The target is a bacterial adenylate kinase, an enzyme that transfers phosphate between adenine nucleotides, and the binder is a nanobody. Nothing here is measured: every structure and every effect is a computed prediction.

Target sequence: MRLILLGPPGVGKGTQGRRLSQVQGWALISTGEMLREAGTRGTPLGLEARRRMDAGQLVSDEIMIGLVRERTALDDASKGFVLDGFPRTVPQAEALDALLEERGQRLDAVVSLNAPETELVRRLSDRRECPVCKRAYNRGSSAPKNGAHCDDHPEVELKSRADDAPETVRERLKVYREQTAPLIDYYGRCGRLLEVTGLGEPDAVFRTMQEALAARQQDR

Starting nanobody, numbered sequentially along the chain: QVQLVESGGGSVQAGGSLRLSCAASGSISSLYQMAWFRQAPGKGREGVAVINIFGQHEDAVKGRFTISQDNAKNTLYLQMNSLKPEDTAMYYCAANSWKDLPGPTLRPKLFSYWGQGTQVTVSS

Here is the predicted structure of the unmutated complex.
Amino acid sequence: MRLILLGPPGVGKGTQGRRLSQVQGWALISTGEMLREAGTRGTPLGLEARRRMDAGQLVSDEIMIGLVRERTALDDASKGFVLDGFPRTVPQAEALDALLEERGQRLDAVVSLNAPETELVRRLSDRRECPVCKRAYNRGSSAPKNGAHCDDHPEVELKSRADDAPETVRERLKVYREQTAPLIDYYGRCGRLLEVTGLGEPDAVFRTMQEALAARQQDR
Amino acid sequence: QVQLVESGGGSVQAGGSLRLSCAASGSISSLYQMAWFRQAPGKGREGVAVINIFGQHEDAVKGRFTISQDNAKNTLYLQMNSLKPEDTAMYYCAANSWKDLPGPTLRPKLFSYWGQGTQVTVSS
Repeated sequence: MRLILLGPPGVGKGTQGRRLSQVQGWALISTGEMLREAGTRGTPLGLEARRRMDAGQLVSDEIMIGLVRERTALDDASKGFVLDGFPRTVPQAEALDALLEERGQRLDAVVSLNAPETELVRRLSDRRECPVCKRAYNRGSSAPKNGAHCDDHPEVELKSRADDAPETVRERLKVYREQTAPLIDYYGRCGRLLEVTGLGEPDAVFRTMQEALAARQQDR
Repeated sequence: QVQLVESGGGSVQAGGSLRLSCAASGSISSLYQMAWFRQAPGKGREGVAVINIFGQHEDAVKGRFTISQDNAKNTLYLQMNSLKPEDTAMYYCAANSWKDLPGPTLRPKLFSYWGQGTQVTVSS
């Protein structure tokens, strides 16, 4: 299948994306990773993207969709893929649809993970990370084995991120909803949006998502 | 673990120009957006301009102020042209690491790293 993952901060989008990749064999394509790796394969587009990023210049929609085109053409994406962080706008969504149509392909679903604001605030506020390796911990789902210390760096105390303060998280959620609404409306109108609860344990969320995806495939 | 240090402030006559710089250091690989805010005496902080790692930007002082960045030097700039007395304020560099935002934003509550500020004074 060819999927997009959407969801607010704290919903567990990254965890679910990695599990889809591990269980289904679909390539997980993060725009952050794709941009960081731009130019490493030596393609003209990858080198141009690297140059623009280094100079603080706009990485245009044409460059972004071109990088997605190159990345989704690799062998590890042949069974399917999961996009995380692209598209971010309706023009980018339209460009992705055109790209897939050129290949005789289509987007199978846009999975929108959601949870109540109070739960998202709690999850992010409880998050800690190792300042050395950046591994993230949460008391409810991925607690550290040694109390307040990193599993891989036992002498190192875990720290809160400044961006995870409850007041900051509430404002992040407000802006996320405002900026994402046009994209949600776009995919909702074309019947591709699949709403999935992010509430509950990661395994239960994953099973719910798998069931919803399986039901969508049977209707075809 | 992120430090932001502004420079380039000063006094200038109306119609003049200044270029502000902000040097970023520390755990800067996680930064997603950088911005300029300003605060006049007795007023709240207001957004001036913001730019993200994709080069997308928003500008509140259209036509006169230009935000730019040099990611190789980890430096943010604000080119301020046609300065007016109402531009007199403390100017702050700010940053966040929130990559989940679809685009740039000038909401100060979304910025967790702040510089000490540089004063800009525009005389008539």

The starting design sits mainly on its CDR3 loop, which lies against the target's Arg88 and its largely helical stretch from Arg161 to Gln179. The binder's Phe54, in CDR2, rests on target Leu35 and Arg88, while framework residues Gln69 and Asn71 meet the target around Met53 to Gly56. Each mutant makes one change to the running best, initially this design.

## Mutant 1: Thr105

Should changing threonine 105 to phenylalanine, in CDR3, weaken binding?

Prediction: No, it should bind about as well. Threonine only grazes target Gln179, whereas the ring rests on Val175 and Gln179. Elsewhere, binder Phe54 and Asn71 lose backbone hydrogen bonds, perhaps offsetting that gain. Threonine stays.

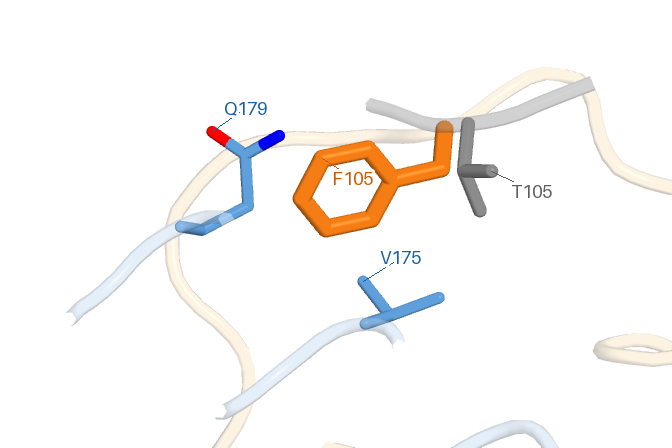
Threonine 105 to phenylalanine beside target Val175 and Gln179, with the old side chain gray, the new one orange and target residues blue. Here and below, any dashes link polar atoms that lie close in one sampled model; the description keeps to bonds found in a majority of the models.

## Mutant 2: Gly55

Glycine 55 to asparagine, in CDR2: keep or toss?

Prediction: Either, as binding is about the same. Glycine hardly reaches target Gly56, Gln57 and Leu58. Asparagine lies against them and hydrogen-bonds to the backbone of Gly56 and Gln57, but binder Gln69 and Asn71 give up contacts, possibly an even trade. Glycine stays.

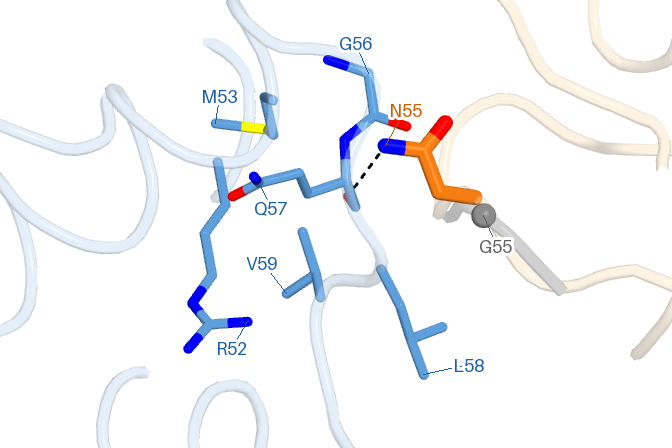
Glycine 55 to asparagine, near target Gly56, Gln57 and Leu58.

## Mutant 3: Ser97

Is there any binding penalty from serine 97 to tyrosine, in CDR3?

Prediction: None, and no bonus either. Serine hydrogen-bonds to target Arg161 and Asp163, while tyrosine simply leans on Arg161. Those bonds seem replaceable, but the running best keeps serine.

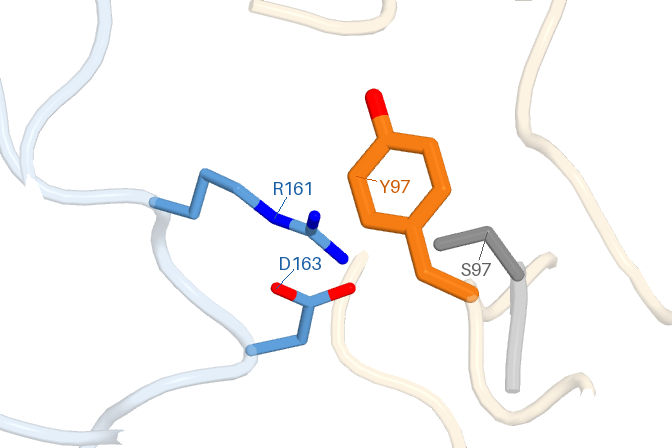
Serine 97 to tyrosine, with target Arg161 and Asp163.

## Mutant 4: Phe54

Is binding preserved, improved or reduced by phenylalanine 54 to arginine?

Prediction: Reduced. Phenylalanine nestles against target Leu35 and Arg88 and shares a backbone hydrogen bond with Val59. The mutant cannot be placed reliably, but a positive charge plausibly suits neither a greasy leucine nor another arginine. Phenylalanine stays.

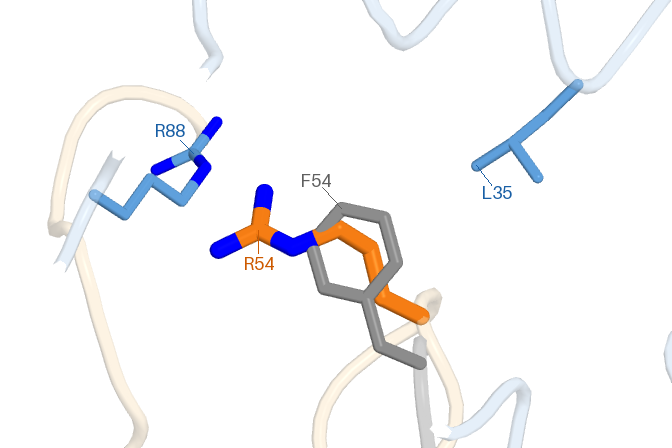
Phenylalanine 54 to arginine, with target Leu35 and Arg88.

## Mutant 5: Asp100

Can aspartate 100 to leucine, in CDR3, out-bind the running best?

Prediction: No, it falls short. Aspartate only brushes target Pro9, Lys13, Arg172 and Tyr176, and the mutant's position is uncertain. Such light contacts explain little, though a negative charge may be useful near lysine and arginine. Aspartate stays.

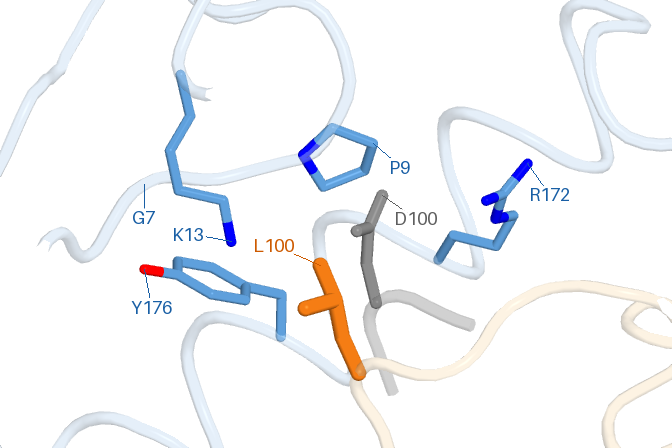
Aspartate 100 to leucine, near target Pro9, Lys13, Arg172 and Tyr176.

## Mutant 6: Leu110

Should leucine 110 to tyrosine, in CDR3, bind worse than the running best?

Prediction: Yes, worse. Leucine fits against Glu171, Arg172 and Val175 on the target's helix. Tyrosine yields no dependable model of the complex, perhaps because its long, rigid ring does not fit there. Leucine stays.

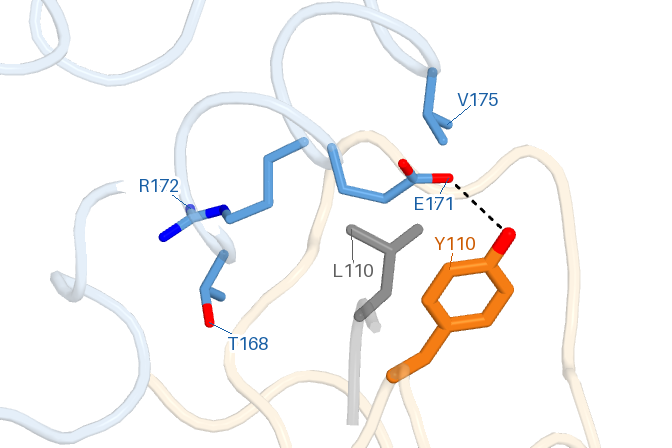
Leucine 110 to tyrosine, with target Glu171, Arg172 and Val175.

## Mutant 7: Gly55

Glycine 55 to aspartate: keep or toss?

Prediction: Toss, as binding worsens. Glycine skims the target's Gly56 to Leu58 loop, and the mutant has no trustworthy placement. Since the similarly sized asparagine is tolerated, charge is a likelier culprit than bulk.

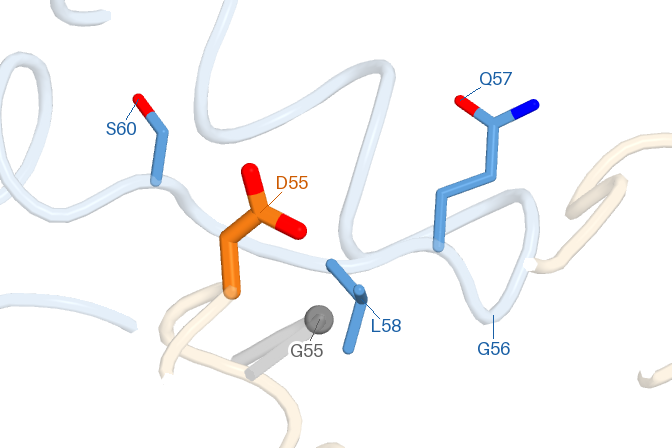
Glycine 55 to aspartate, near target Gly56, Gln57 and Leu58.

## Mutant 8: Pro102

Does proline 102 to leucine, in CDR3, carry a binding penalty?

Prediction: No, it brings a bonus. Proline touches target Gln179 and makes a backbone hydrogen bond to Arg88. Leucine keeps both, adds a backbone hydrogen bond to Gln179, and extends its packing to Arg88 and Thr180. Unlike proline, it has a backbone NH to donate, so both backbone and side chain may help. This mutant becomes the running best.

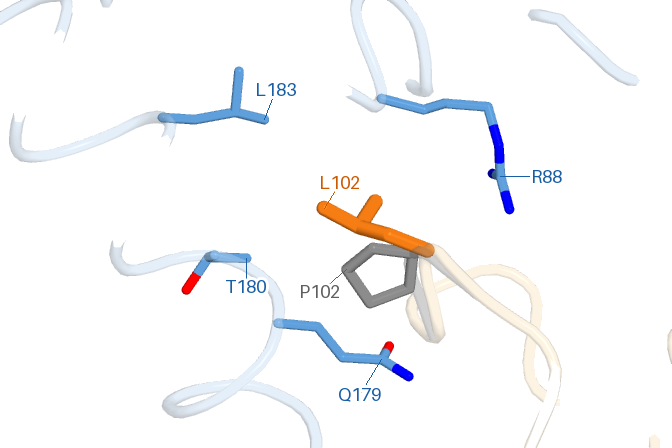
Proline 102 to leucine, with target Arg88, Gln179 and Thr180.

## Mutant 9: Gly55

Does glycine 55 to arginine preserve, improve or reduce binding?

Prediction: It reduces it. Arginine lies against target Met53 and Gly56, where glycine offers little contact. However, hydrogen bonds from binder Tyr32 to target Arg88 and from binder Phe54 to target Val59 disappear. The position seems to accept small neutral residues better than either charge, and glycine stays.

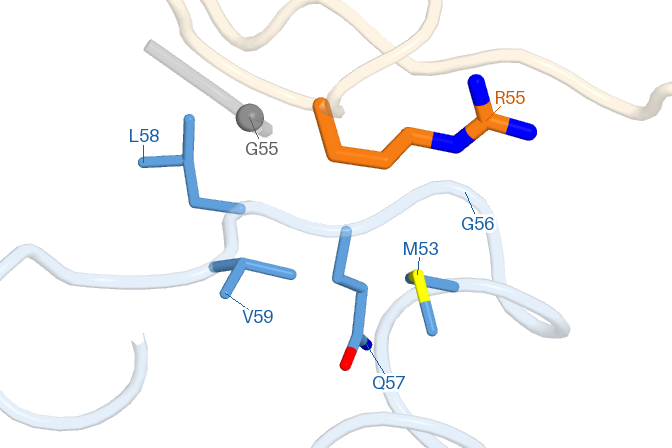
Glycine 55 to arginine, near target Met53, Gly56 and Val59.

## Mutant 10: Phe54

Can phenylalanine 54 to proline beat the running best?

Prediction: No, it binds less well. Phenylalanine now covers target Thr31, Leu35, Met64 and Arg88, while proline scarcely reaches Leu35 and Met53. The backbone hydrogen bond to target Val59 goes, and binder Asn71 and Leu101 lose contacts too. Losing the ring and the backbone NH probably both matter. Phenylalanine stays.

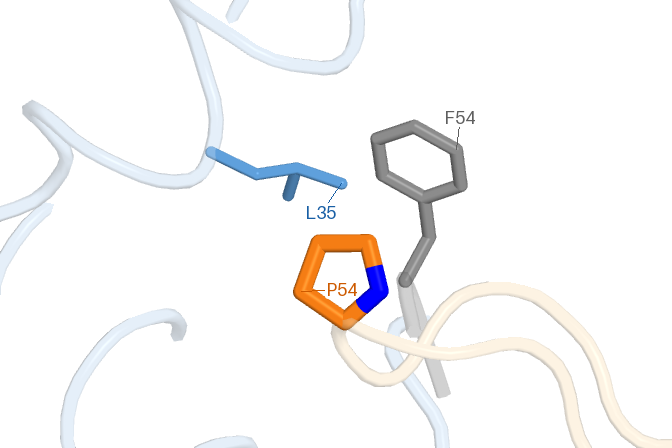
Phenylalanine 54 to proline beside target Leu35, with the old binder overlaid on the new pose.

## Mutant 11: Lys109

Should lysine 109 to leucine, in CDR3, weaken binding?

Prediction: No, it should bind better. Lysine rests on target Glu171 without forming a salt bridge, and leucine rests on both Glu167 and Glu171. Even glutamates have nonpolar carbons, and covering them may be worth more here than an unpaired charge. This mutant becomes the running best.

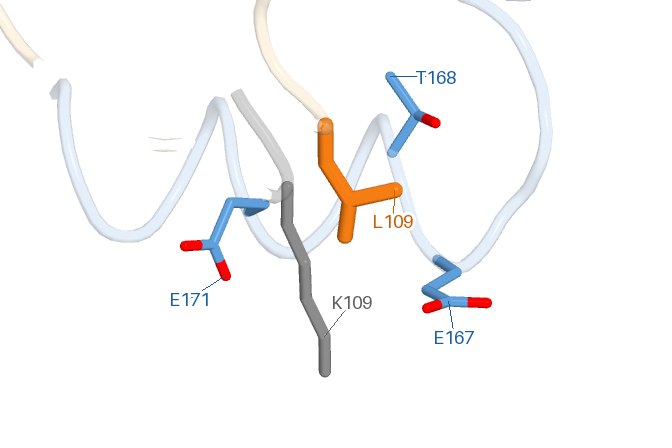
Lysine 109 to leucine, with target Glu167 and Glu171.

## Mutant 12: Phe54

Phenylalanine 54 to tyrosine: keep or toss?

Prediction: Either, with binding essentially unaffected. Tyrosine retains the packing on target Leu35 and Arg88 and the backbone bond to Val59, exchanging Met64 for Thr31. Given arginine and proline, this suggests that the site favors an aromatic ring. Phenylalanine stays.

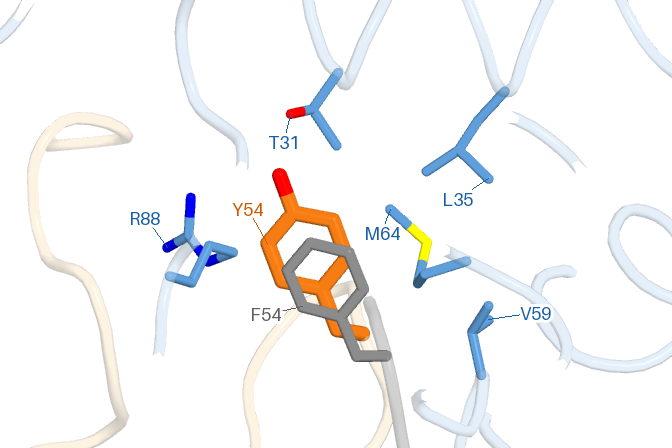
Phenylalanine 54 to tyrosine, among target Thr31, Leu35, Val59, Met64 and Arg88.

## Mutant 13: Leu102

Is there any binding penalty from leucine 102 to aspartate?

Prediction: Yes, a large one. Leucine sits among target Arg88, Gln179 and Thr180, and aspartate leaves no reliable pose. Pairing with Arg88 might look attractive, but proline and leucine both do better, suggesting that this spot needs nonpolar contact. Leucine stays.

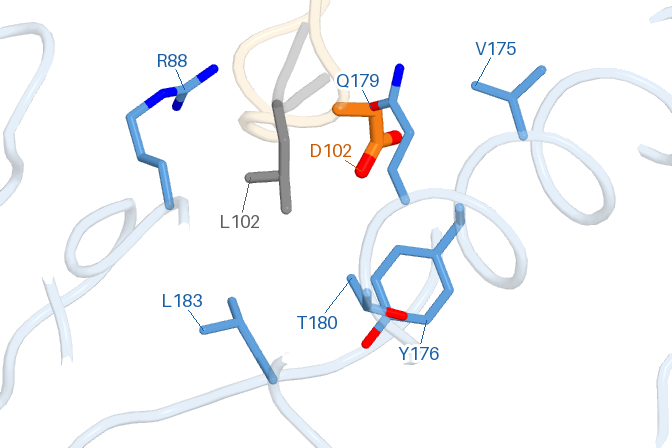
Leucine 102 to aspartate near target Arg88, Gln179 and Thr180, with the mutant overlaid on the earlier design's pose.

## Mutant 14: Ser112

Is binding preserved, improved or reduced after serine 112 to glycine, in CDR3?

Prediction: Reduced. Serine hydrogen-bonds to target Asp163, which glycine can do only through its backbone. The missing hydroxyl or a looser loop could be responsible. Serine stays.

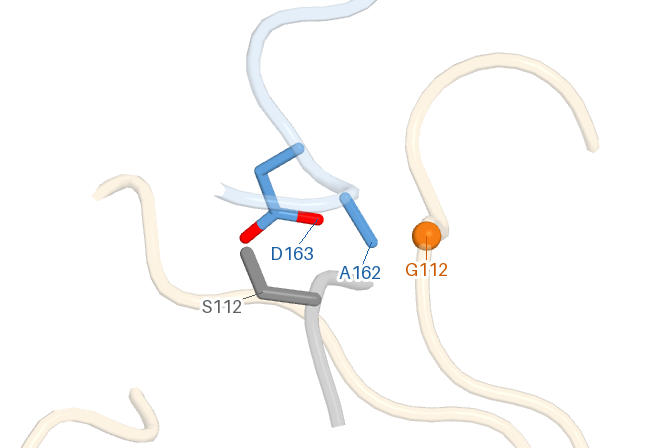
Serine 112 to glycine, with target Ala162 and Asp163.

## Mutant 15: Ser112

Can serine 112 to aspartate out-bind the running best?

Prediction: No, it falls short. The hydrogen bond to target Asp163 gives way to neighboring negative charges, which probably repel. Binder Asp100 also switches its salt bridge from target Lys13 to Arg172. Serine stays.

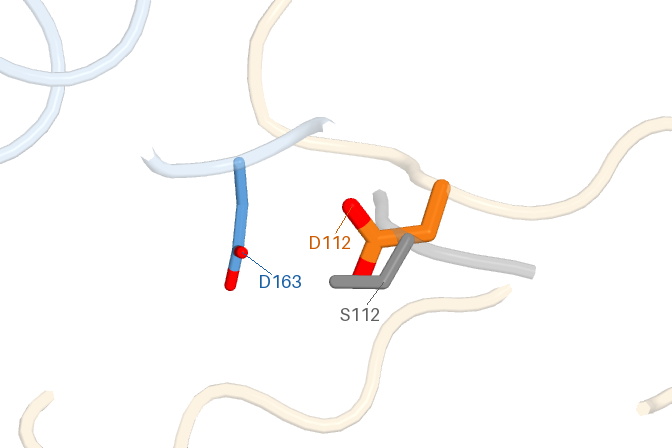
Serine 112 to aspartate, beside target Asp163.

## Mutant 16: Trp98

Should tryptophan 98 to leucine, in CDR3, bind worse than the running best?

Prediction: No, it should bind better. Tryptophan spans target Pro9, Arg172, Val175 and Tyr176, while leucine lies against Asp163 and Arg172. Binder Pro104 gains a backbone hydrogen bond to target Gln179, and binder Asp100 moves away from the like-charged target Asp84, meeting Pro9 and trading Lys13 for Arg172. The smaller side chain may let the loop settle, although the same Asp100 shift does not rescue mutant 15. This mutant becomes the running best.

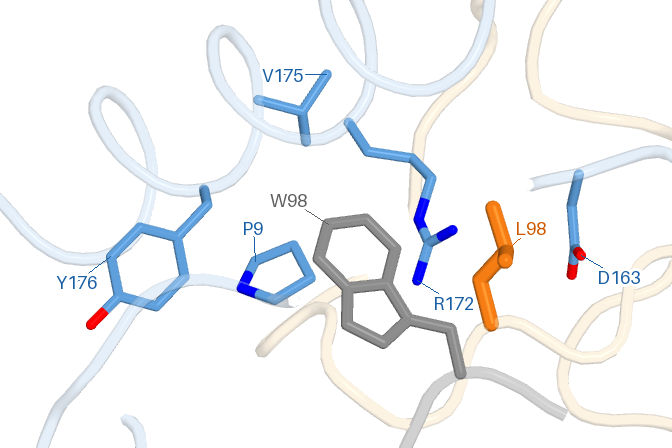
Tryptophan 98 to leucine, with target Pro9, Asp163, Arg172, Val175 and Tyr176.

## The resulting design

The overall best carries proline 102 to leucine, lysine 109 to leucine and tryptophan 98 to leucine. It is predicted to bind far better than the start, with a confidently modelled interface.

Final sequence: QVQLVESGGGSVQAGGSLRLSCAASGSISSLYQMAWFRQAPGKGREGVAVINIFGQHEDAVKGRFTISQDNAKNTLYLQMNSLKPEDTAMYYCAANSLKDLLGPTLRPLLFSYWGQGTQVTVSS

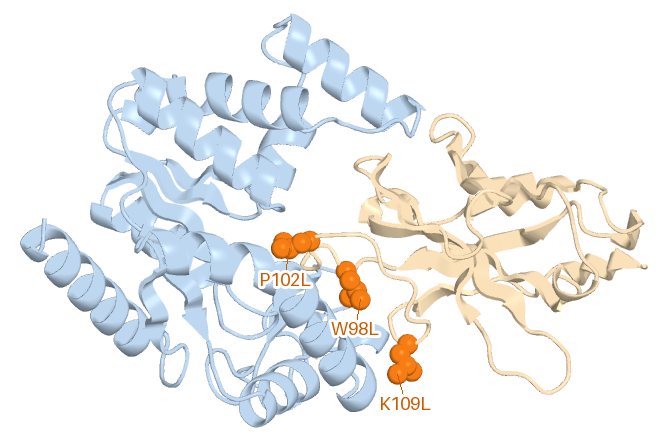
The final complex, with the target pale blue, the binder pale orange and the side chains that differ from the start as orange spheres.

## What this target wants

The predictions favor a CDR3 that lays medium-sized nonpolar side chains along the target from Asp163 to Thr180, with leucine at binder positions 98, 102, 109 and 110. The backbone of binder residues 101 to 104 hydrogen-bonds to target Arg88 and Gln179. Charges sit where they have partners: binder Asp100 with target Arg172, and binder Arg107 with target Glu171 and Glu178, though Arg107 is untested.

In CDR2, the predictions favor phenylalanine or tyrosine at 54, against target Leu35 and Arg88, and glycine or asparagine at 55. Serine is the best residue tried at binder position 112, although it is not among the final design's main contacts.

On the binder, they disfavor aspartate at 102 above all. They also argue against either charge at 55, arginine or proline at 54, leucine at 100, glycine or aspartate at 112, and the larger rings tried at 98 and 110.